Side-chain substitutions in a minibinder against a Mycolicibacterium LysM protein

The starting design was a 79-residue minibinder that laid two helices against its target, a LysM peptidoglycan-binding domain-containing protein from Mycolicibacterium. Nothing here was measured; the structures and the effects on binding are all predictions.

Target sequence: AGGVVGSDAVIPGWLAVVQVHTGESLQQVAQRVAPDAPVGDVVDRIRELNELDSVTLAAGQTLIAPVA

Starting design: MEKFKSEKERRKEIMKEFRLAFLTLLNNFKDGKMSGDEFDKIIKKLFRVIRRIAKKNGIPDSEFDDYIYKAFKWAEKQQ

Predicted complex (target, then binder):
Amino acid sequence: AGGVVGSDAVIPGWLAVVQVHTGESLQQVAQRVAPDAPVGDVVDRIRELNELDSVTLAAGQTLIAPVA
Amino acid sequence: MEKFKSEKERRKEIMKEFRLAFLTLLNNFKDGKMSGDEFDKIIKKLFRVIRRIAKKNGIPDSEFDDYIYKAFKWAEKQQ
Repeated sequence: AGGVVGSDAVIPGWLAVVQVHTGESLQQVAQRVAPDAPVGDVVDRIRELNELDSVTLAAGQTLIAPVA
Repeated sequence: MEKFKSEKERRKEIMKEFRLAFLTLLNNFKDGKMSGDEFDKIIKKLFRVIRRIAKKNGIPDSEFDDYIYKAFKWAEKQQ
């Protein structure tokens, strides 16, 4: 929704509650929920939204994620 | 050149973000994918996130509770 003018790499979009699949990394979650956005930016956004201390995820863990 | 988004349009966009978050939360709970303890944890975190988003977008604290209430009630009605 930010269009061409915004300077933010990840523009506010839809937020959703999603679950981590078995064996899924944070990078894989990011690619699944926002495939059109740069994966690094999406990963950073997920870490910020959930206040994650590390990139290690448990299967079935619930996250707040941006959905494109 | 100045880009005008009316406050009404900006509020609608933010409401849609809140609506989807609450809808997906309730769906996970209804489907049995989430314990009551997990639900309580994630909804508190979601409130914190939404407050931050509202502040960043200039929504006053006096209107914040109304936005949350409406988004959650909308999501409940989809159940």

The binder's first helix followed a target loop into a strand. Its K16, E17 and L20 gathered around target W14, A21 lay against target L15, and T24, L25 and N28 met target V17. In the following loop, K33 reached target Q19. The second helix covered target I64 with I42, K45 and L46, set V49 against target L49, and offered R48 for a salt bridge to target E51. Each trial was made on the best design so far, the parent sequence.

Trial 1 combined E13A and A21S in the first helix. Compared with the parent sequence, this binder showed a large loss of predicted affinity. It could not be placed reliably on the target, so there were no new contacts to read. E13 had made no consistent contact, whereas A21 had rested on target L15 with a hydrogen bond between their backbones. A hydroxyl may have been unwelcome in that close, nonpolar spot, but the two substitutions were not separated.

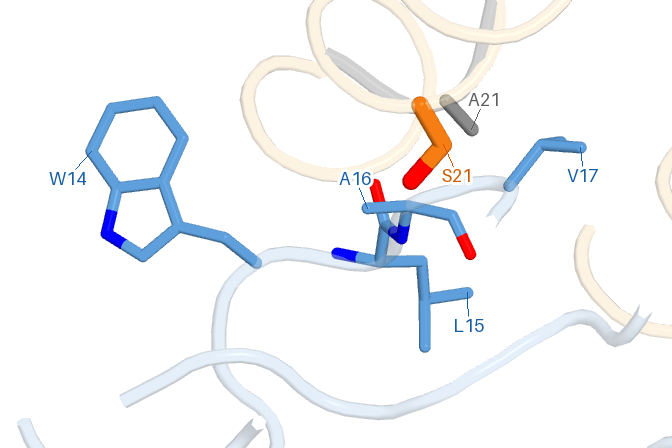
A21S, overlaid on the earlier pose beside target W14 to V17, with the old side chain gray, the new one orange and target residues blue. In every panel, a dashed line is a polar contact in that particular model; the text counts only contacts that most of the models share.

Trial 2 paired N28H with L46I, and predicted binding moved in neither direction. Histidine kept the asparagine's hydrogen bond to the backbone of target V17 and added some packing there, while isoleucine covered target I64 as leucine had. Both seemed adequate stand-ins, and neither was retained.

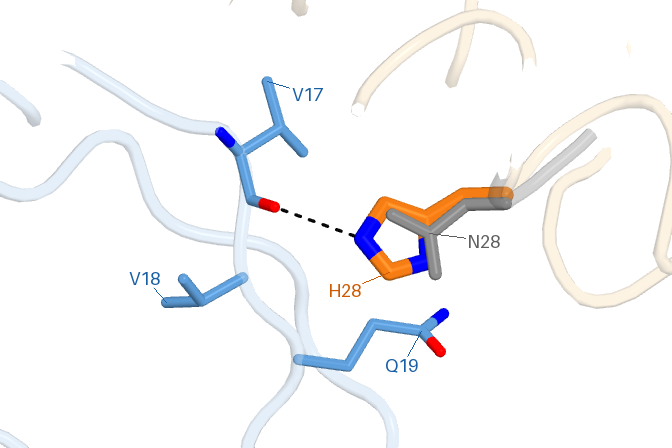
N28H beside target V17, V18 and Q19.

Trial 3 introduced K3P, after which modelled binding appeared unchanged. The lysine, in the binder's N-terminal loop, had only grazed target G2 and V5, and proline made no lasting contact. There had probably been little to lose, and the starting design remained the parent.

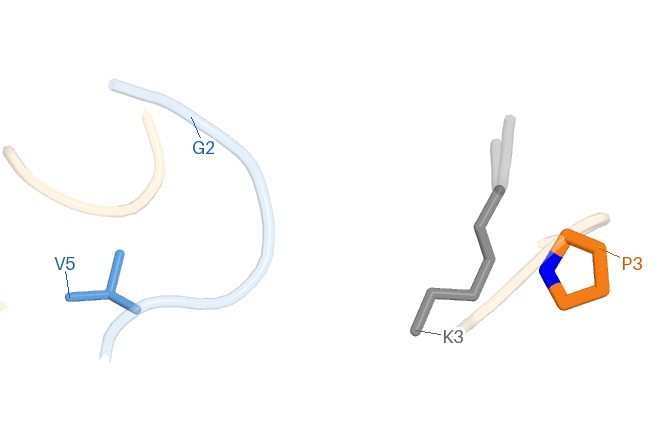
K3P with target G2 and V5.

Trial 4 brought in L20F and K45R, and the predicted interaction benefited. F20 lay on target W14 and A16, as leucine had. In the second helix, R45 preserved the lysine's hydrogen bond to the backbone of target N50 and its packing on N50 and I64. The binder shifted, however, and A21 lost its hydrogen bond and packing with target L15. A phenyl ring offers a tryptophan a broader surface than leucine does, which may have helped, though either substitution could have been responsible. This variant became the parent sequence.

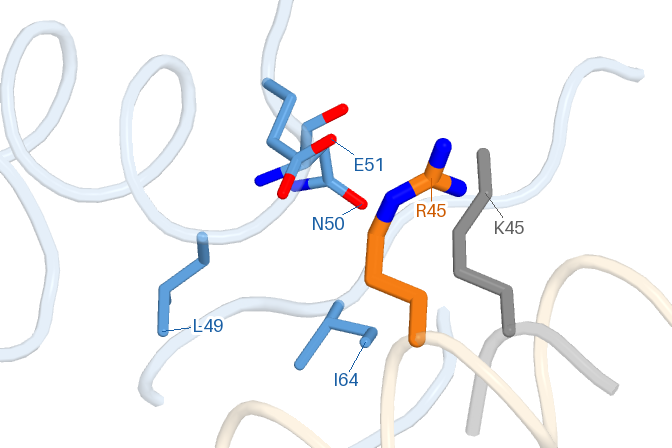
K45R among target L49, N50, E51 and I64.

Trial 5 combined L25F, K33E and L46I, which together pushed computed binding downward. F25 still met target V17, I46 still met target I64, and A21 regained its packing on target L15. E33 stayed against target Q19, although its hydrogen bond no longer came from the binder's backbone. Such similar contacts did not explain the loss, and the set was dropped.

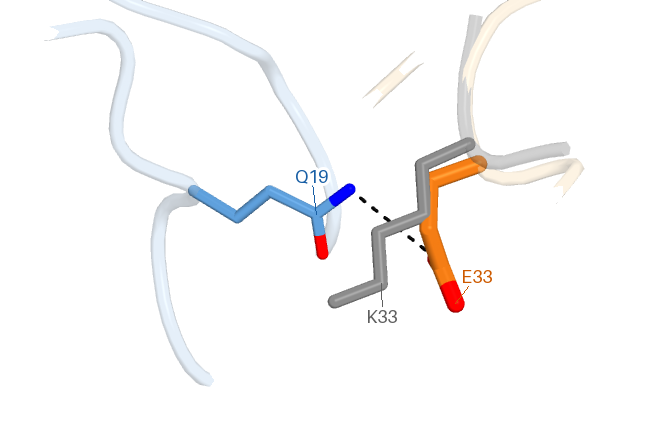
K33E next to target Q19.

Trial 6 applied F20W, K33E and I53Y, and binding was expected to be reduced. W20 kept target W14 but lost A16, and E33 kept the backbone hydrogen bond to target Q19 without packing on it. In the second helix, I53 had rested on target L15, whereas tyrosine only brushed the target's R45. Contacts gained by binder F18 and A21 with target L15 did not compensate. The larger rings may have fitted poorly, although K33E, shared with the previous trial, was also a suspect.

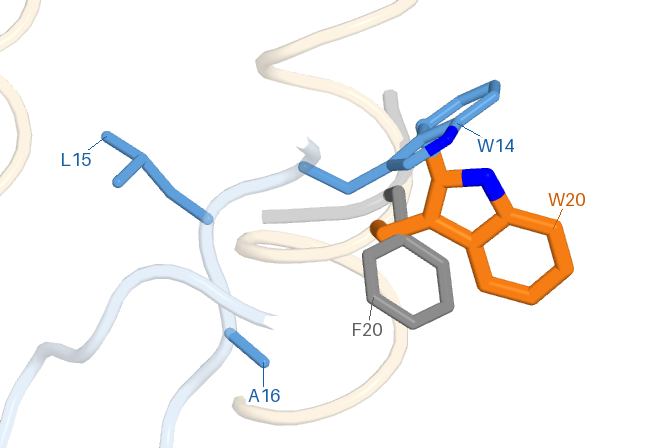
F20W with target W14, L15 and A16.

Trial 7 made R45H alone, and this binder had lower predicted affinity than the parent sequence. Its hydrogen bond moved from the backbone of target N50 to that of L49, and the ring touched target L49 and E51 as well as N50 and I64. Binder N28 also gained a hydrogen bond to target Q19. The wider contact was evidently not enough, suggesting that a long, positively charged side chain better suited this helix end beside the target's acidic E51.

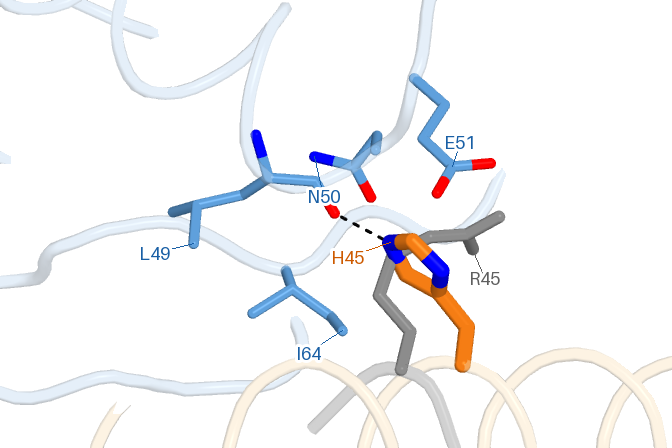
Binder R45H among target L49, N50, E51 and I64.

Trial 8 shortened a second-helix side chain with I42V, and the computed effect on binding had no clear direction. Valine reached target V17 just as isoleucine had, so the extra carbon seemed dispensable. The parent kept I42.

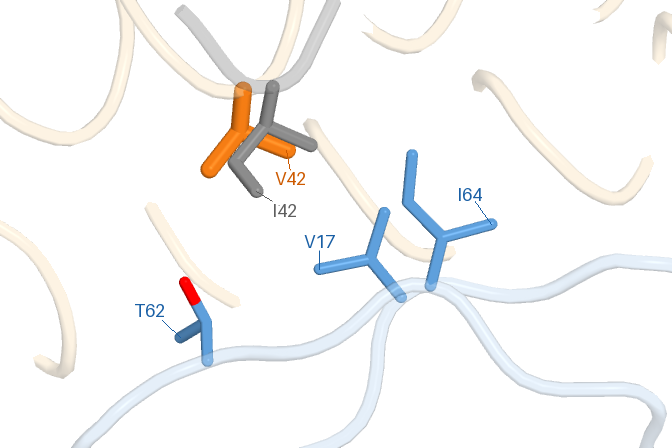
I42V with target V17, T62 and I64.

Trial 9 introduced A21F, after which binding appeared weaker in the model. Alanine had only skimmed the target strand from L15 to V17, and phenylalanine packed against L15. Despite that added contact, a bulky ring probably made it harder for the helix to lie close along the strand. Alanine stayed.

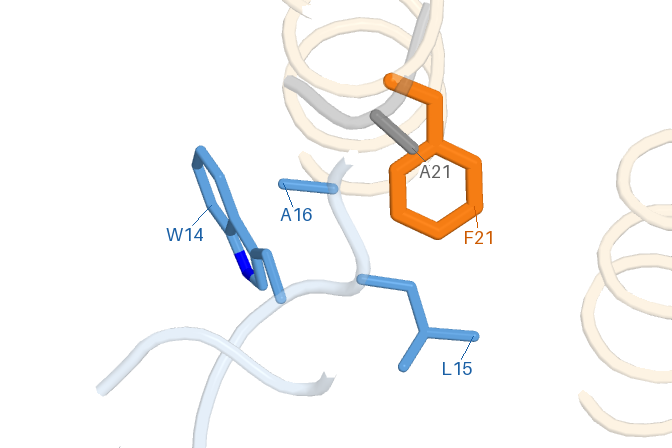
A21F beside target W14, L15 and A16.

Trial 10 made K56R in the second helix, and the predicted interaction was essentially unaffected. Lysine had glancing contact with target V5 and D8, and arginine had no regular partner, consistent with a peripheral position. Binder A21 settled back onto target L15 without evident benefit, and the parent was unchanged.

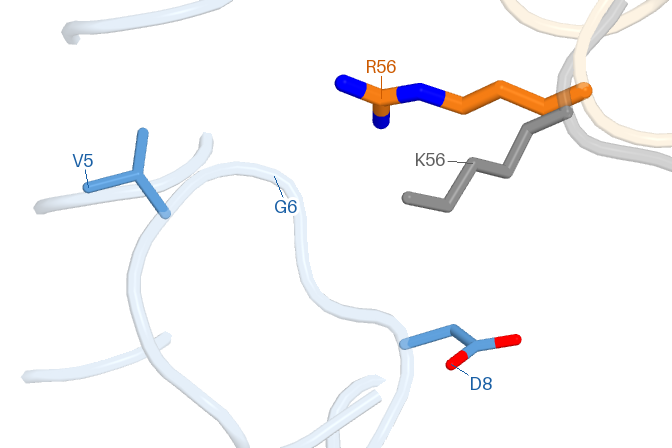
K56R with target V5, G6 and D8.

Trial 11 paired E17K with A21G, which basically left modelled binding where it was. Glutamate had leaned on target W14; lysine did so too, while also touching target G13 and hydrogen bonding to the backbone of P12. Glycine restored the backbone hydrogen bond with target L15, and N28 gained a bond to target Q19. Glycine's cost to helix stability might have offset these additions, but the pairing left that open. Neither substitution was carried forward.

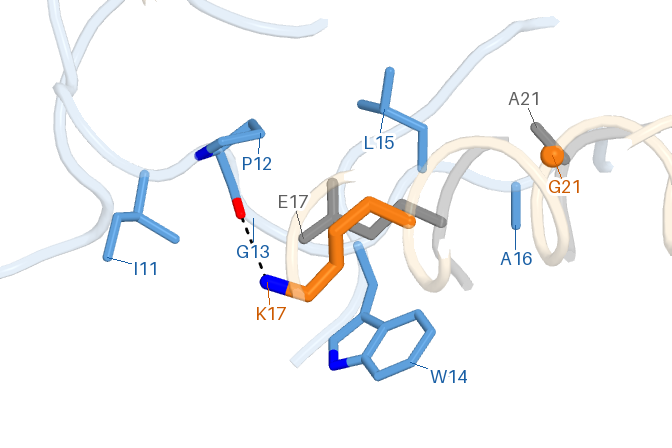
E17K and A21G along target I11 to A16.

Trial 12 applied E17D, L46T and R48K, and binding was predicted to fall. The shorter aspartate scarcely reached target W14, and threonine gave up most of leucine's contact with target I64. K48 maintained the salt bridge to target E51, which binder R52 now joined, while A21 and V49 gained packing on target L15 and I64, respectively. Poorer cover from positions 17 and 46 was a plausible cause, though no single substitution could be blamed.

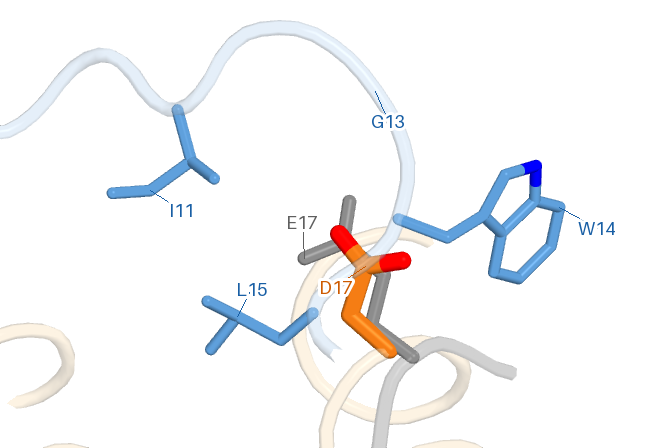
E17D with target I11, G13, W14 and L15.

Trial 13 combined E17L, M34Y and V49I. Relative to the parent sequence, predicted affinity dropped sharply, and no dependable bound arrangement emerged. In the parent, E17 had touched target W14, the loop residue M34 target T62, and V49 target L49. Separate parts of the interface had thus changed at once, and the source of the loss could not be traced.

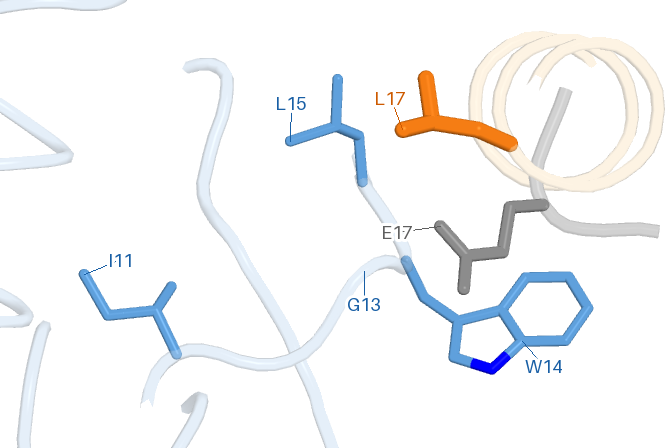
E17L with target I11, G13, W14 and L15.

Trial 14 made E17R alone, and the direction of predicted binding was upward. Arginine retained the contact with target W14, lay against P12 and hydrogen bonded to the P12 backbone. The binder shifted, bringing its R10 onto target I11 and its I14 onto target I11 and P12. Arginine has a long aliphatic stem and, unlike glutamate, a tip that can donate to a backbone carbonyl. Lysine had made a similar bond without a gain, albeit alongside A21G, so the broader engagement of the target loop may have mattered more than the bond itself. E17R joined the parent sequence.

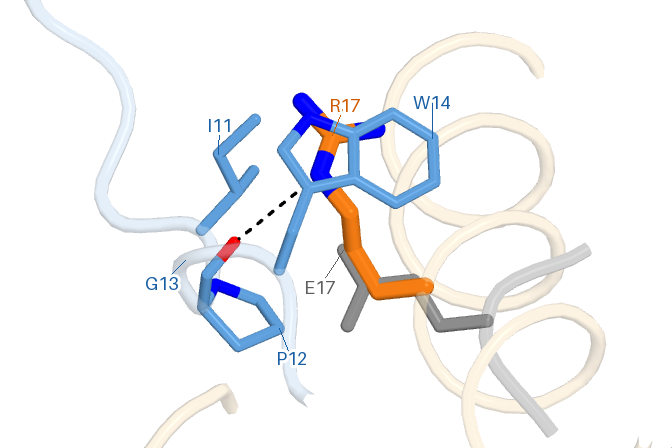
E17R beside target I11, P12, G13 and W14.

Trial 15 introduced R10V and I53L, after which computed binding looked weaker. R10 had packed against target I11 and, in the current pose, I53 against target P12. Neither replacement held a contact. Binder I14 also lost target I11 and A21 lost target L15, although M34 picked up target T62. Both helices seemed to have loosened their hold on the target loop, and the pair was discarded.

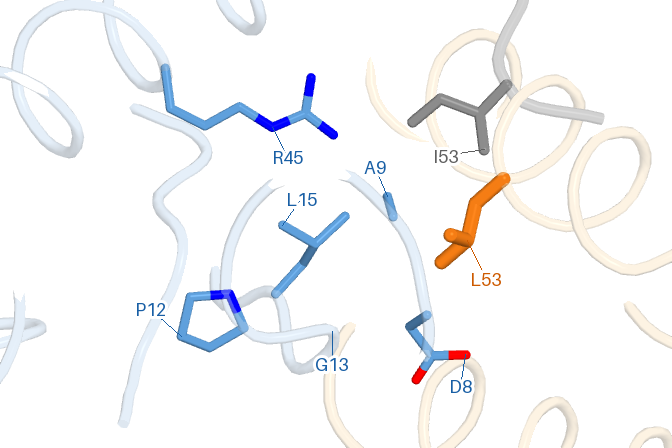
I53L with target D8, A9, P12, G13, L15 and R45.

Trial 16 combined T24S, N28L and N57Y, and the modelled interaction benefited. Serine kept threonine's hydrogen bond to the backbone of target V17 and its contact with A16, but no longer packed on V17. L28 traded asparagine's hydrogen bonds to target V17 and Q19 for packing along V17, V18 and Q19. In the second helix, N57 had hardly reached target V10, I11 and P12, whereas tyrosine lay against them. Binder F4 also met target V10, while K33 and I42 lost their packing on target Q19 and T62, respectively. Burying more nonpolar surface at both ends of the interface was a reasonable explanation, though the credit belonged to the set, which became the parent sequence.

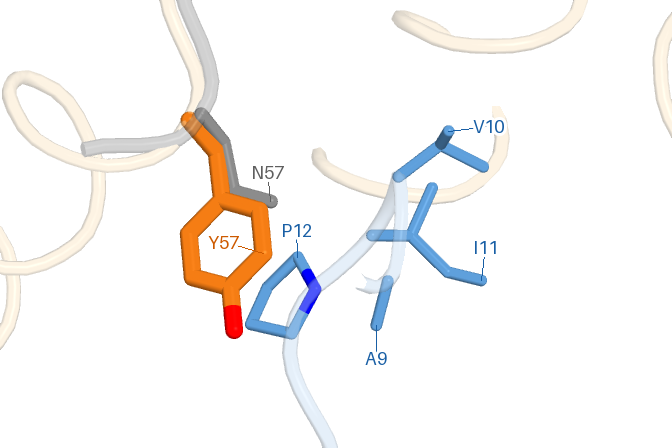
N57Y beside target A9, V10, I11 and P12.

Trial 17 made M34I, D40R and K56D, which pushed predicted binding neither up nor down. Isoleucine grazed target T62 as methionine had, and also Q19. The charge reversals in the second helix had no stable target partner before or after, which probably explained their tolerance. None was kept.

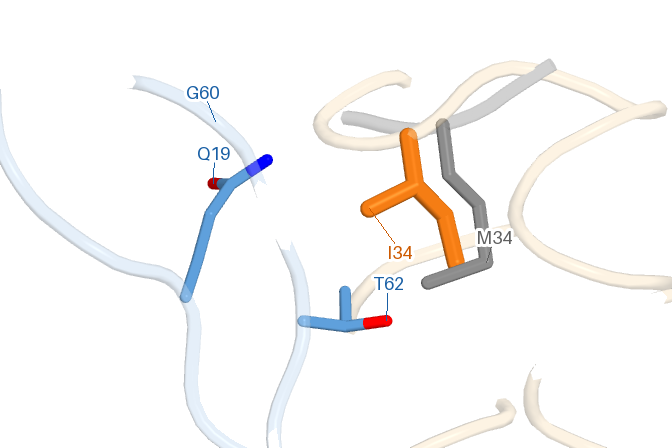
M34I with target Q19, G60 and T62.

Trial 18 applied K56D by itself, and binding was expected to be maintained. Where lysine had no persistent contact, aspartate touched target A1 at the start of the chain. With lysine, arginine and aspartate all faring alike, charge at this position appeared unimportant, and the parent stood.

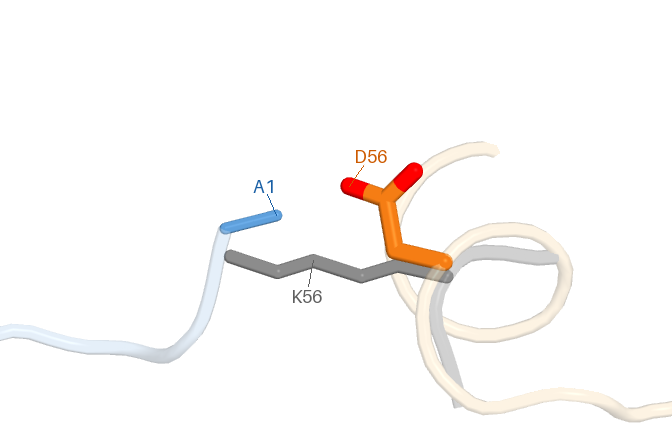
K56D next to target A1.

The best design overall was therefore the one from trial 16, carrying E17R, L20F, T24S, N28L, K45R and N57Y. Its predicted binding was far better than that of the starting design, and its interface was modelled with confidence.

Final design: MEKFKSEKERRKEIMKRFRFAFLSLLNLFKDGKMSGDEFDKIIKRLFRVIRRIAKKYGIPDSEFDDYIYKAFKWAEKQQ

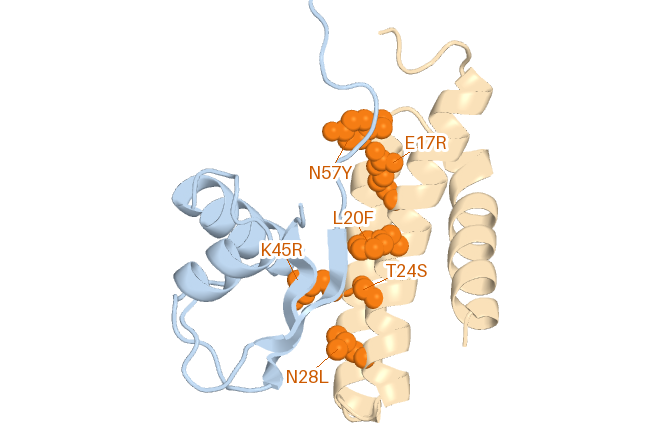
The whole final complex, with the target pale blue, the binder pale orange and side chains that differ from the start as orange spheres.

Taken together, the predictions favored a binder that covered the target's largely nonpolar stretch from V10 to Q19. At the loop end, this meant arginine at binder position 17, spanning target P12 and W14, supported by R10, I14 and I53, with tyrosine at 57 over target V10 to P12. Along the strand, the favored arrangement had phenylalanine at binder position 20, a small residue such as alanine at 21, a hydroxyl at 24 for the backbone of target V17, and leucines at 25 and 28. The second helix covered target I64 and L49 with aliphatic side chains at 42, 46 and 49. It also carried a long basic residue at 45, which in the final model formed the salt bridge to target E51. Of the retained substitutions, only E17R was shown to help on its own.

The predictions argued against a bulky ring at binder position 21 and histidine at 45. Less certainly, because these came in groups, they also disfavored serine at 21, tryptophan at 20, aspartate or leucine at 17, glutamate at 33, threonine at 46, and replacements of R10 or I53 that gave up their packing. Binder positions 3, 40 and 56 tolerated the changes tried but offered no predicted gain.